Designing a minibinder against tRNA (guanine37-N1)-methyltransferase

The target is an actinomycete tRNA (guanine37-N1)-methyltransferase, or possibly one domain of it, an enzyme that methylates a guanine next to the anticodon. The site spans helices, strands and loops, and mixes hydrophobic side chains with charged groups and exposed backbone.

Target sequence: MSTPPRPSTPQPPASTPRPAHVRPARPEDAAAIAAVAAATFGDASPASLPPEVIQAHIDEHLNERVVAAWIADPARIVLVGGIAPDEVLGYAMLETAATPEAPVVEHLGETPAGHLSKVYVLAESRGTGLAEALVRDGVARLEALGFRHVWLGTNAQNVRANAFYERLGFEKIGARTFVVGGTRVEDDWVRLLSLG

The starting binder, 87 residues long: MKKLKTLYIDAEDIEDLIDQLKEKLEENGVEVEDIEYERMLEPPESFLTIKFKNGEEEYVIYDVQKKDIEFEVGGFLFKAHIKNQSQ

A model of the two together, with the target as the first chain:
């Protein structure tokens, strides 16, 4: 499933950006990745829901055991990154066997595409280039596996995420529209990066 | 372990899901005051808050990108399919 990143604040870093270290996750990274996933889900959660409901969701779906299963899945590429080589300040997940959304099928037919399903960085690491480094490394790994296309989905209202992916070359190729409550309409954009 | 009665919803959209959820709960003796919907900017989760007339609340969290979802509310297991809406 495609999961848009948390929006990066468009501001320069407080100091000269340091090179990000990005690498494939290992089984021993599962606890650190789970901690990042929990923090970023918590930060994004609406204040209207009780904290214990949010925490129960985190405990059930964003725990070390779930993350270990992500890392162990041969159809998934799980990446970690930070400032130091062993540091986990963000993670990304790409999928080689995901069922593409209808706009991808319309655009590509039977041509395979990789799926960028998750990109998350800790709040203190936003604006450092870490999210971009994770995405670029993941795309390069999919390209090395023979993929010529990478797709993702974003909430259409997520202005910062959409600007981020557009800057990286992910073009909007379609939408998935939901009708909610009479005239209320919510959209997801489907974005595609084509290599070469 | 007690087996919950399964109720089925085949919904056109989110509004229809909410309407059928309320209807099926009430048909089965569970009095519902309101069902509220909220969606995150990221990740792609949505939330339903089911407010019962006795003042209690239950919550459903699901990924909007999934068309088939399962959840427990009001003592029932719901299996729901949500069709995409084309614009």
């Amino acid at each position: 499933m495609s999961t848009p990143p948390r929006p990066s604040t468009p501001q320069p870093p407080a100091s000269t950006p340091r090179p990000a270290h990005v690498r494939p996750a290992r089984p021993e990274d599962a606890a650190a990745i789970a901690a990042v996933a929990a923090a970023t889900f918590g930060d994004a959660s609406p204040a209207s829901l009780p904290p214990e409901v949010i925490q129960a969701h985190i405990d059930e779906h964003l725990n070390e055991r779930v993350v270990a299963a992500w890392i162990a899945d041969p159809a998934r590429i799980v990446l970690v990154g930070g400032i130091a080589p062993d540091e986990v300040l963000g993670y990304a997940m790409l999928e080689t066997a995901a069922t593409p959304e209808a706009p991808v099928v319309e655009h590509l037919g039977e041509t395979p595409a990789g799926h960028l399903s998750k990109v998350y960085v800790l709040a203190e690491s936003r604006g450092t280039g870490l999210a971009e480094a994770l995405v670029r490394d993941g795309v390069a790994r999919l390209e090395a596996l023979g993929f010529r296309h990478v797709w993702l989905g974003t909430n259409a209202q997520n202005v910062r995420a959409n600007a981020f992916y557009e800057r990286l070359g992910f073009e909007k190729i379609g939408a998935r529209t939901f009708v909610v409550g009479g005239t209320r309409v919510e959209d997801d954009w489907v974005r595609l990066l084509s290599l070469g | 372990m007690k087996k919950l009665k399964t109720l089925y919803i085949d919904a056109e959209d989110i509004e229809d899901l909410i309407d059928q959820l309320k209807e099926k709960l009430e048909e089965n003796g569970v009095e519902v005051e309101d069902i509220e919907y909220e969606r995150m900017l990221e990740p792609p989760e949505s939330f339903l808050t089911i407010k019962f007339k006795n003042g209690e609340e239950e919550y459903v969290i699901y990924d909007v990108q999934k068309k088939d979802i399962e959840f427990e509310v009001g003592g029932f297991l719901f299996k729901a399919h949500i069709k995409n809406q084309s614009q």

Every structure and outcome here is a computer prediction, and none has been measured. Each step makes one or two substitutions in the best design so far and is compared with that design. Only predicted gains carry forward.

Step 1 is V64L, at a loop valine that grazes target R176, F178 and D188. Predicted affinity is about the same. The leucine rests against target F178 and its backbone hydrogen-bonds to R176, but binder M40 and F47 lose contact with target S45 and I54, respectively. These changes may cancel out.

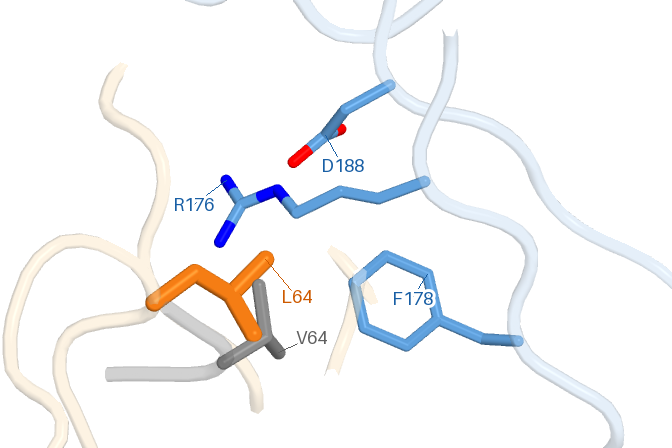
V64L is shown with the old side chain in gray, the new one in orange, and target R176, F178 and D188 in blue. These views use one predicted model apiece and draw its polar contacts as dashes; the text goes by what most predictions agree on, which may be fewer bonds.

Step 2 pairs E15D with L41I. Binder E15, in the first helix, lies against target G181 and hydrogen-bonds to the G182 backbone, while loop residue L41 touches target Q157. Predicted binding hardly moves. The aspartate touches target V180 and bonds to both glycine backbones, and the isoleucine meets N155, Q157 and N158. Both keep their original chemistry, which probably lets them do similar jobs.

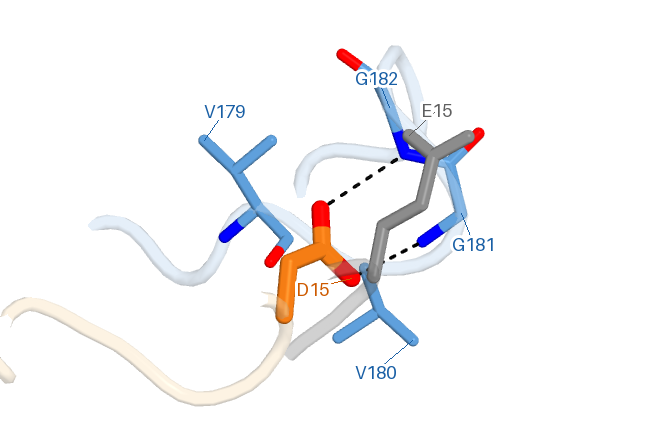
E15D is shown beside target residues V179 through G182.

Step 3 combines Y37V and L41G. The tyrosine, on the binder's second strand, contacts target V180, and the leucine contacts Q157. The pair is predicted to weaken binding. No reliable bound arrangement emerges, so there are no new contacts to read. Lost hydrophobic surface or a floppier loop could be responsible, and neither substitution can be singled out.

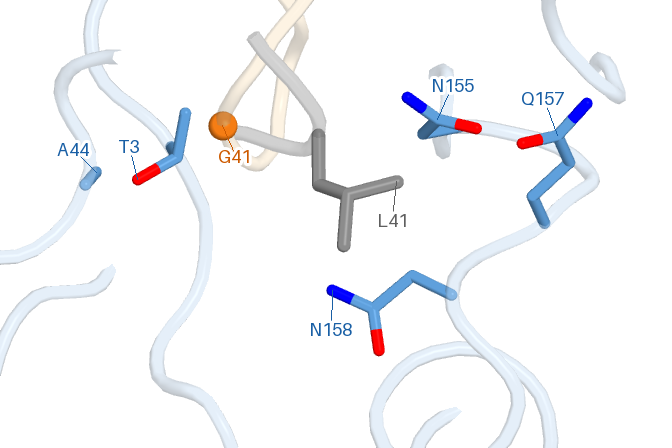
L41G is shown with target A44, N155, Q157 and N158.

Step 4 tries E15Q and L41T, replacing the glutamate by the target's glycines and the leucine by its Q157. Predicted affinity stays level. The glutamine hydrogen-bonds to the target G181 backbone, the threonine touches N158, and binder P43 picks up target A44. A neutral polar group appears adequate at position 15, as one might expect when the partner is uncharged backbone.

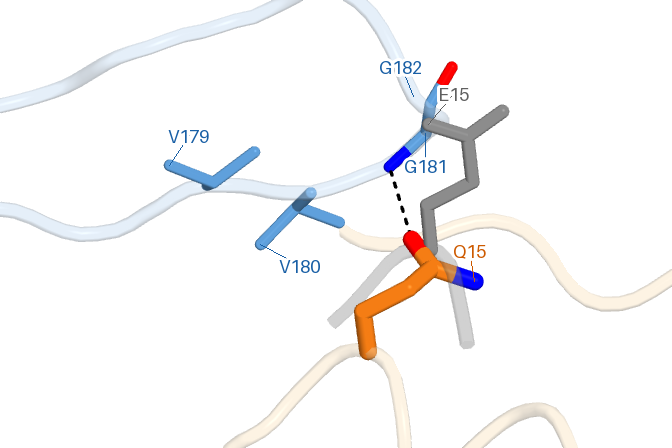
E15Q is shown next to target V179, V180, G181 and G182.

Step 5 makes I61Y and Q85L. Binder I61, on the fourth strand, sits against target H57, and loop residue Q85 only brushes target T177. The result is a predicted loss, with no dependable placement of the binder. Tyrosine may be too bulky beside the target helix, but the accompanying leucine could also contribute.

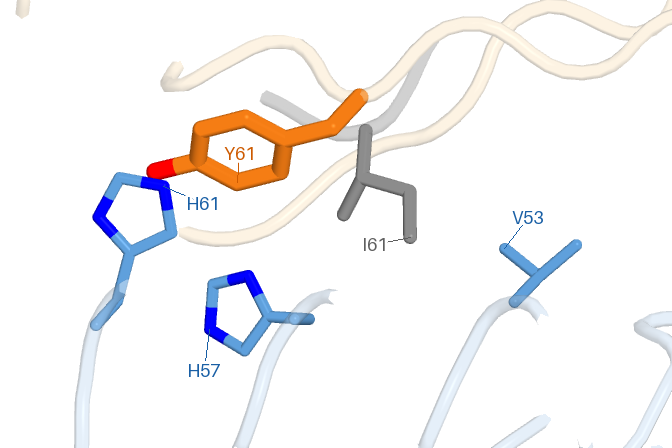
I61Y is shown with target V53, H57 and H61.

Step 6 is E42D, at a loop glutamate with only faint contacts to target P4, P5, R6, A44 and N158. Binding is predicted to be essentially unchanged. The aspartate lies against target R6, while binder F47 loses target I54. A contact with the target's probably flexible N-terminal tail may be worth little.

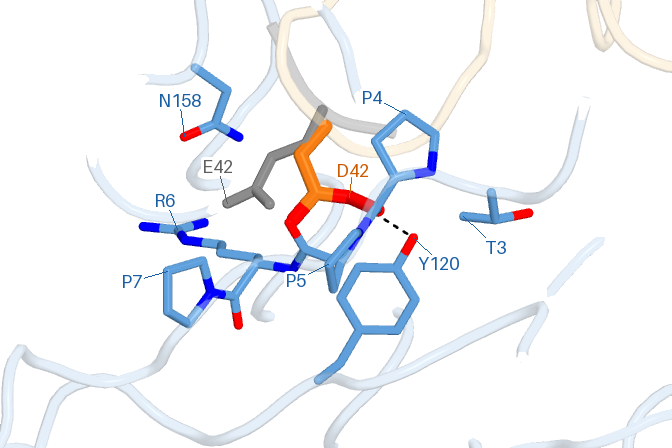
E42D is shown with target T3 through P7, Y120 and N158.

Step 7 is Q87L, at the binder's C-terminus, where glutamine skims target T177. There is no appreciable predicted gain or loss. The leucine finds no lasting partner, which suggests that neither side chain contributes much here.

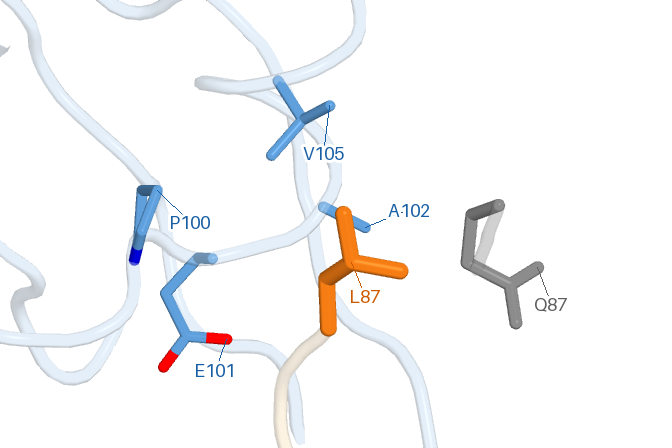
Q87L is shown near target P100, E101, A102 and V105, with the old binder overlaid on the new pose.

Step 8 combines E42D with Q85M, still on the starting design. The old glutamate grazes the target's tail, A44 and N158, and the glutamine grazes T177. This variant is predicted to bind more tightly, and both substitutions are kept. Binder D42 now contacts and hydrogen-bonds to target Y120, while M85 only brushes target T177 and F178. Binder D13 also meets target V180, and binder I14 and E15 pair their backbones with it, although binder E38 loses its hydrogen bond to target S48. Since E42D alone made little difference, methionine seems to matter, by itself or together with the aspartate. Its own sparse contacts do not explain why.

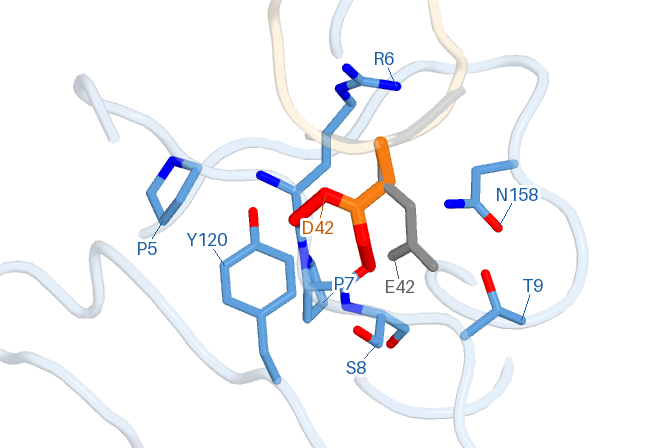
E42D is shown with target Y120, N158 and P5 through T9.

Step 9 makes E15L and M40Q. Binder E15 touches target V180 and G181, and loop residue M40 lies against target F41, A44 and S45, with a backbone hydrogen bond to N155. Predicted affinity is lower. The leucine only grazes target V179, the glutamine retains just A44, and binder D13 and I14 let go of target V180. New contacts elsewhere, including a salt bridge from binder R39 to target E186, apparently cannot compensate. Placing a nonpolar group by exposed backbone and a polar one in a hydrophobic patch could each be costly.

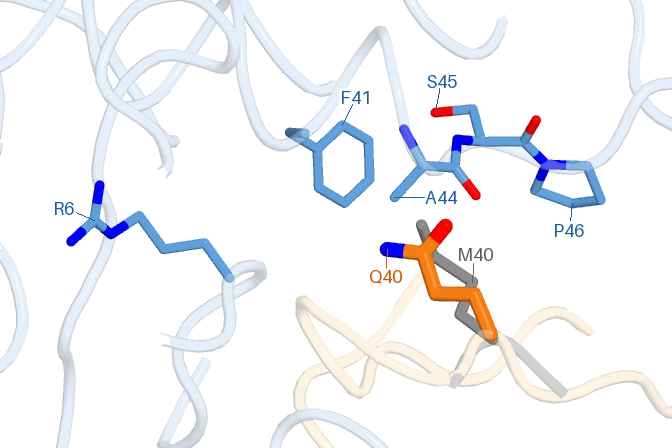
M40Q is shown with target F41, A44, S45 and P46.

Step 10 is I61E, changing the isoleucine that rests on target H57. The predicted loss is large, and the binder cannot be placed with confidence. The neighboring target surface includes F41, L49 and V53, so a likely cause is the cost of stripping water from a carboxylate among hydrophobic groups.

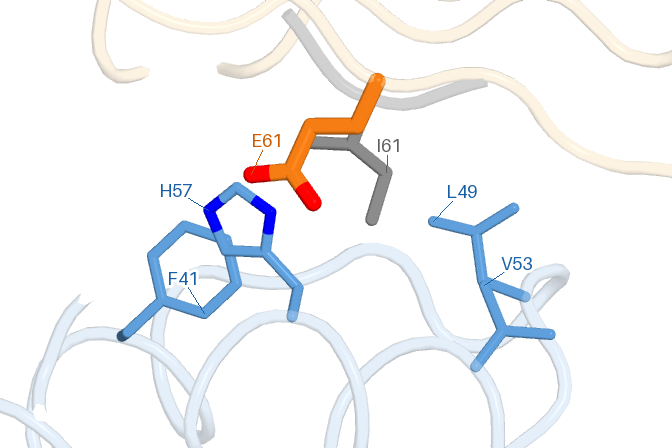
I61E is shown with target F41, L49, V53 and H57, with the variant overlaid on the earlier design's pose.

Step 11 is P44D, at a loop proline in marginal contact with target Y120. It is predicted to strengthen binding and joins the best design so far. The aspartate only lightly touches target S117, K118 and Y120. Meanwhile binder D13 and I14 lose their contacts with target V180, and binder R39 comes near the similarly charged target R176. These contacts do not readily explain the gain, though attraction to target K118 or release of proline's backbone constraint might.

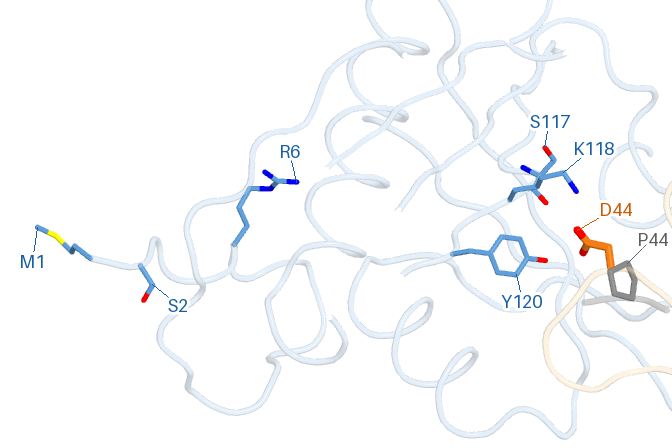
P44D is shown with target S117, K118 and Y120.

Step 12 is E45Y, on the third strand, where glutamate lies against target F41. Predicted affinity is higher, and the tyrosine is carried forward. It keeps target F41 and also reaches H57. Binder D42 regains a hydrogen bond to target Y120 and the binder's P43 backbone bonds to target R176, while binder E15 loses its bond to target G182. An aromatic ring probably suits the phenylalanine and histidine better than a carboxylate does, and may help seat the adjoining loop.

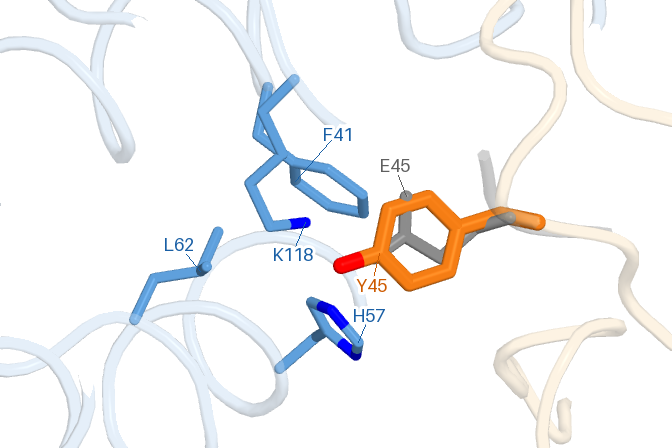
E45Y is shown with target F41, H57, L62 and K118.

Step 13 is M40I. The methionine now contacts target F41, S45, P46 and L49, and its backbone bonds to N155. The variant is predicted to bind much more weakly. Isoleucine touches only target A44 and P46, the binder shifts, and the bond from binder D42 to target Y120 disappears. Hydrophobicity alone seems insufficient: a long, flexible, nonpolar chain probably fits where a shorter, beta-branched one cannot. That reading is also consistent with the earlier glutamine, which has length but is polar.

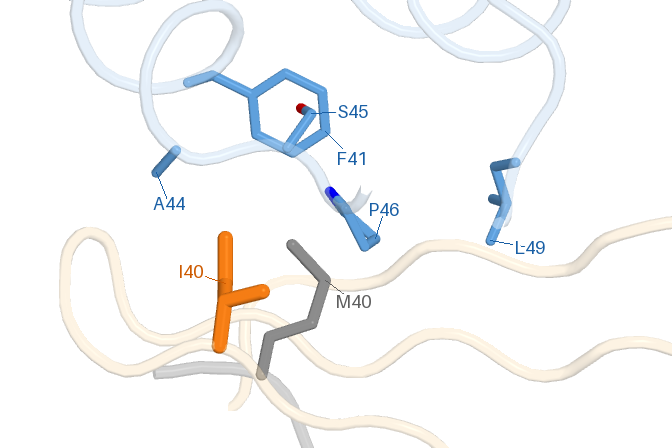
M40I is shown with target F41, A44, S45, P46 and L49.

Step 14 is L41F, at a leucine now resting on target N155 and N158. This brings a predicted loss. Phenylalanine merely skims those residues and Q157, and binder Y37 loses target V185. Since isoleucine and threonine were tolerated in earlier pairs, the large, rigid ring is the likely problem.

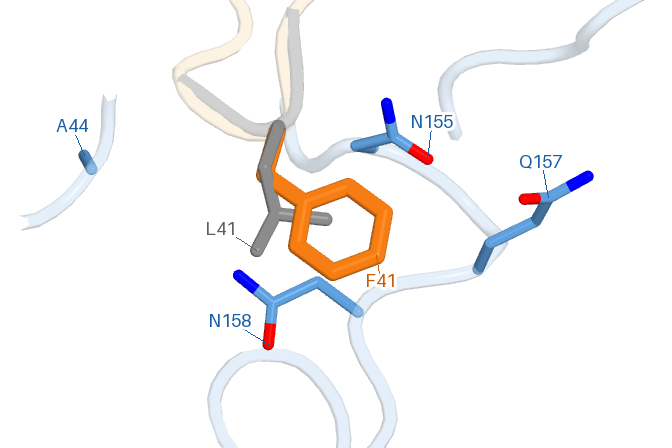
L41F is shown with target A44, N155, Q157 and N158.

Step 15 is Y37F, where the tyrosine lies across target F178, V180 and V185. Predicted binding holds steady, so tyrosine stays. Phenylalanine makes the same contacts, suggesting that the ring does the work and the hydroxyl is dispensable.

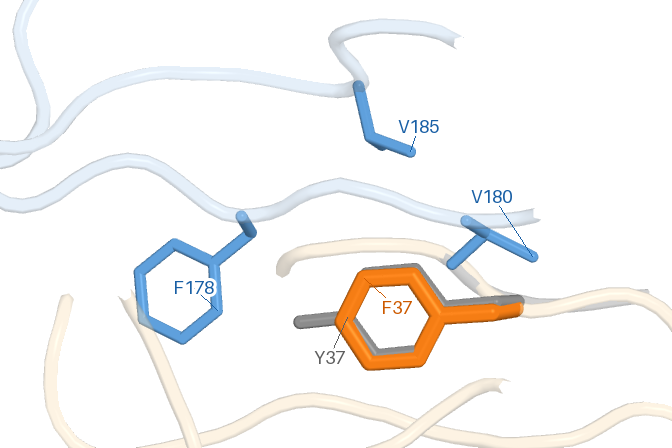
Y37F is shown with target F178, V180 and V185.

Step 16 is K22R, at a lysine in the first helix with no persistent target contact. Predicted affinity is much as before. Arginine has no regular partner either, so this conservative swap probably leaves the interface alone.

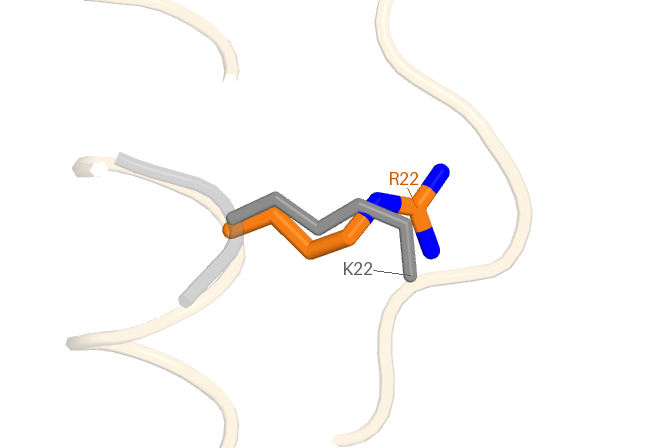
K22R is shown with no target residue close enough to draw.

The best design overall comes from step 12 and carries E42D, P44D, E45Y and Q85M. It is predicted to bind far more tightly than the start, and its confidently modelled interface includes a salt bridge from binder D44 to target K118.

Final sequence: MKKLKTLYIDAEDIEDLIDQLKEKLEENGVEVEDIEYERMLDPDYSFLTIKFKNGEEEYVIYDVQKKDIEFEVGGFLFKAHIKNMSQ

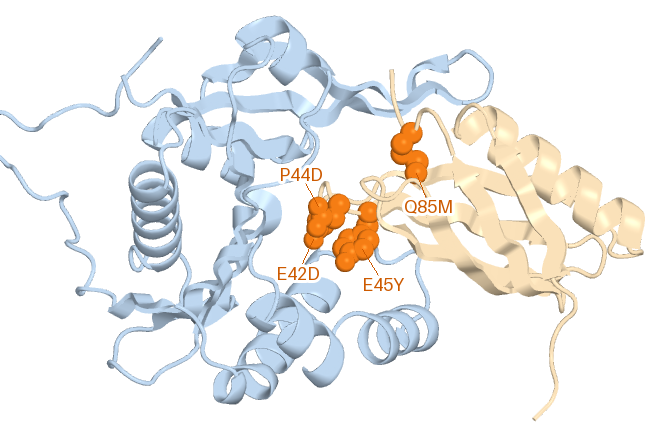
The final complex is shown with the target in pale blue, the binder in pale orange and the substituted side chains as orange spheres.

The predictions favor a binder that covers the target's hydrophobic patch around F41, P46, L49 and V53, along with neighboring H57. That means flexible methionine at binder position 40, an aromatic ring at 45 and nonpolar isoleucine at 61, supported by binder F47 and Y59, which were never varied. A second patch, target F178, V180 and V185, accepts tyrosine or phenylalanine at position 37.

For the polar parts of the site, they favor aspartates at binder positions 42 and 44, facing target Y120 and K118, though the gain with D42 appears only alongside M85. Binder R39, also never varied, pairs with target D188. Position 41 suits a medium-sized side chain, and position 15 appears to suit a polar one that can bond to backbone. The clearest things to avoid are a negative charge at 61, a beta-branched replacement at 40 and a bulky ring at 41.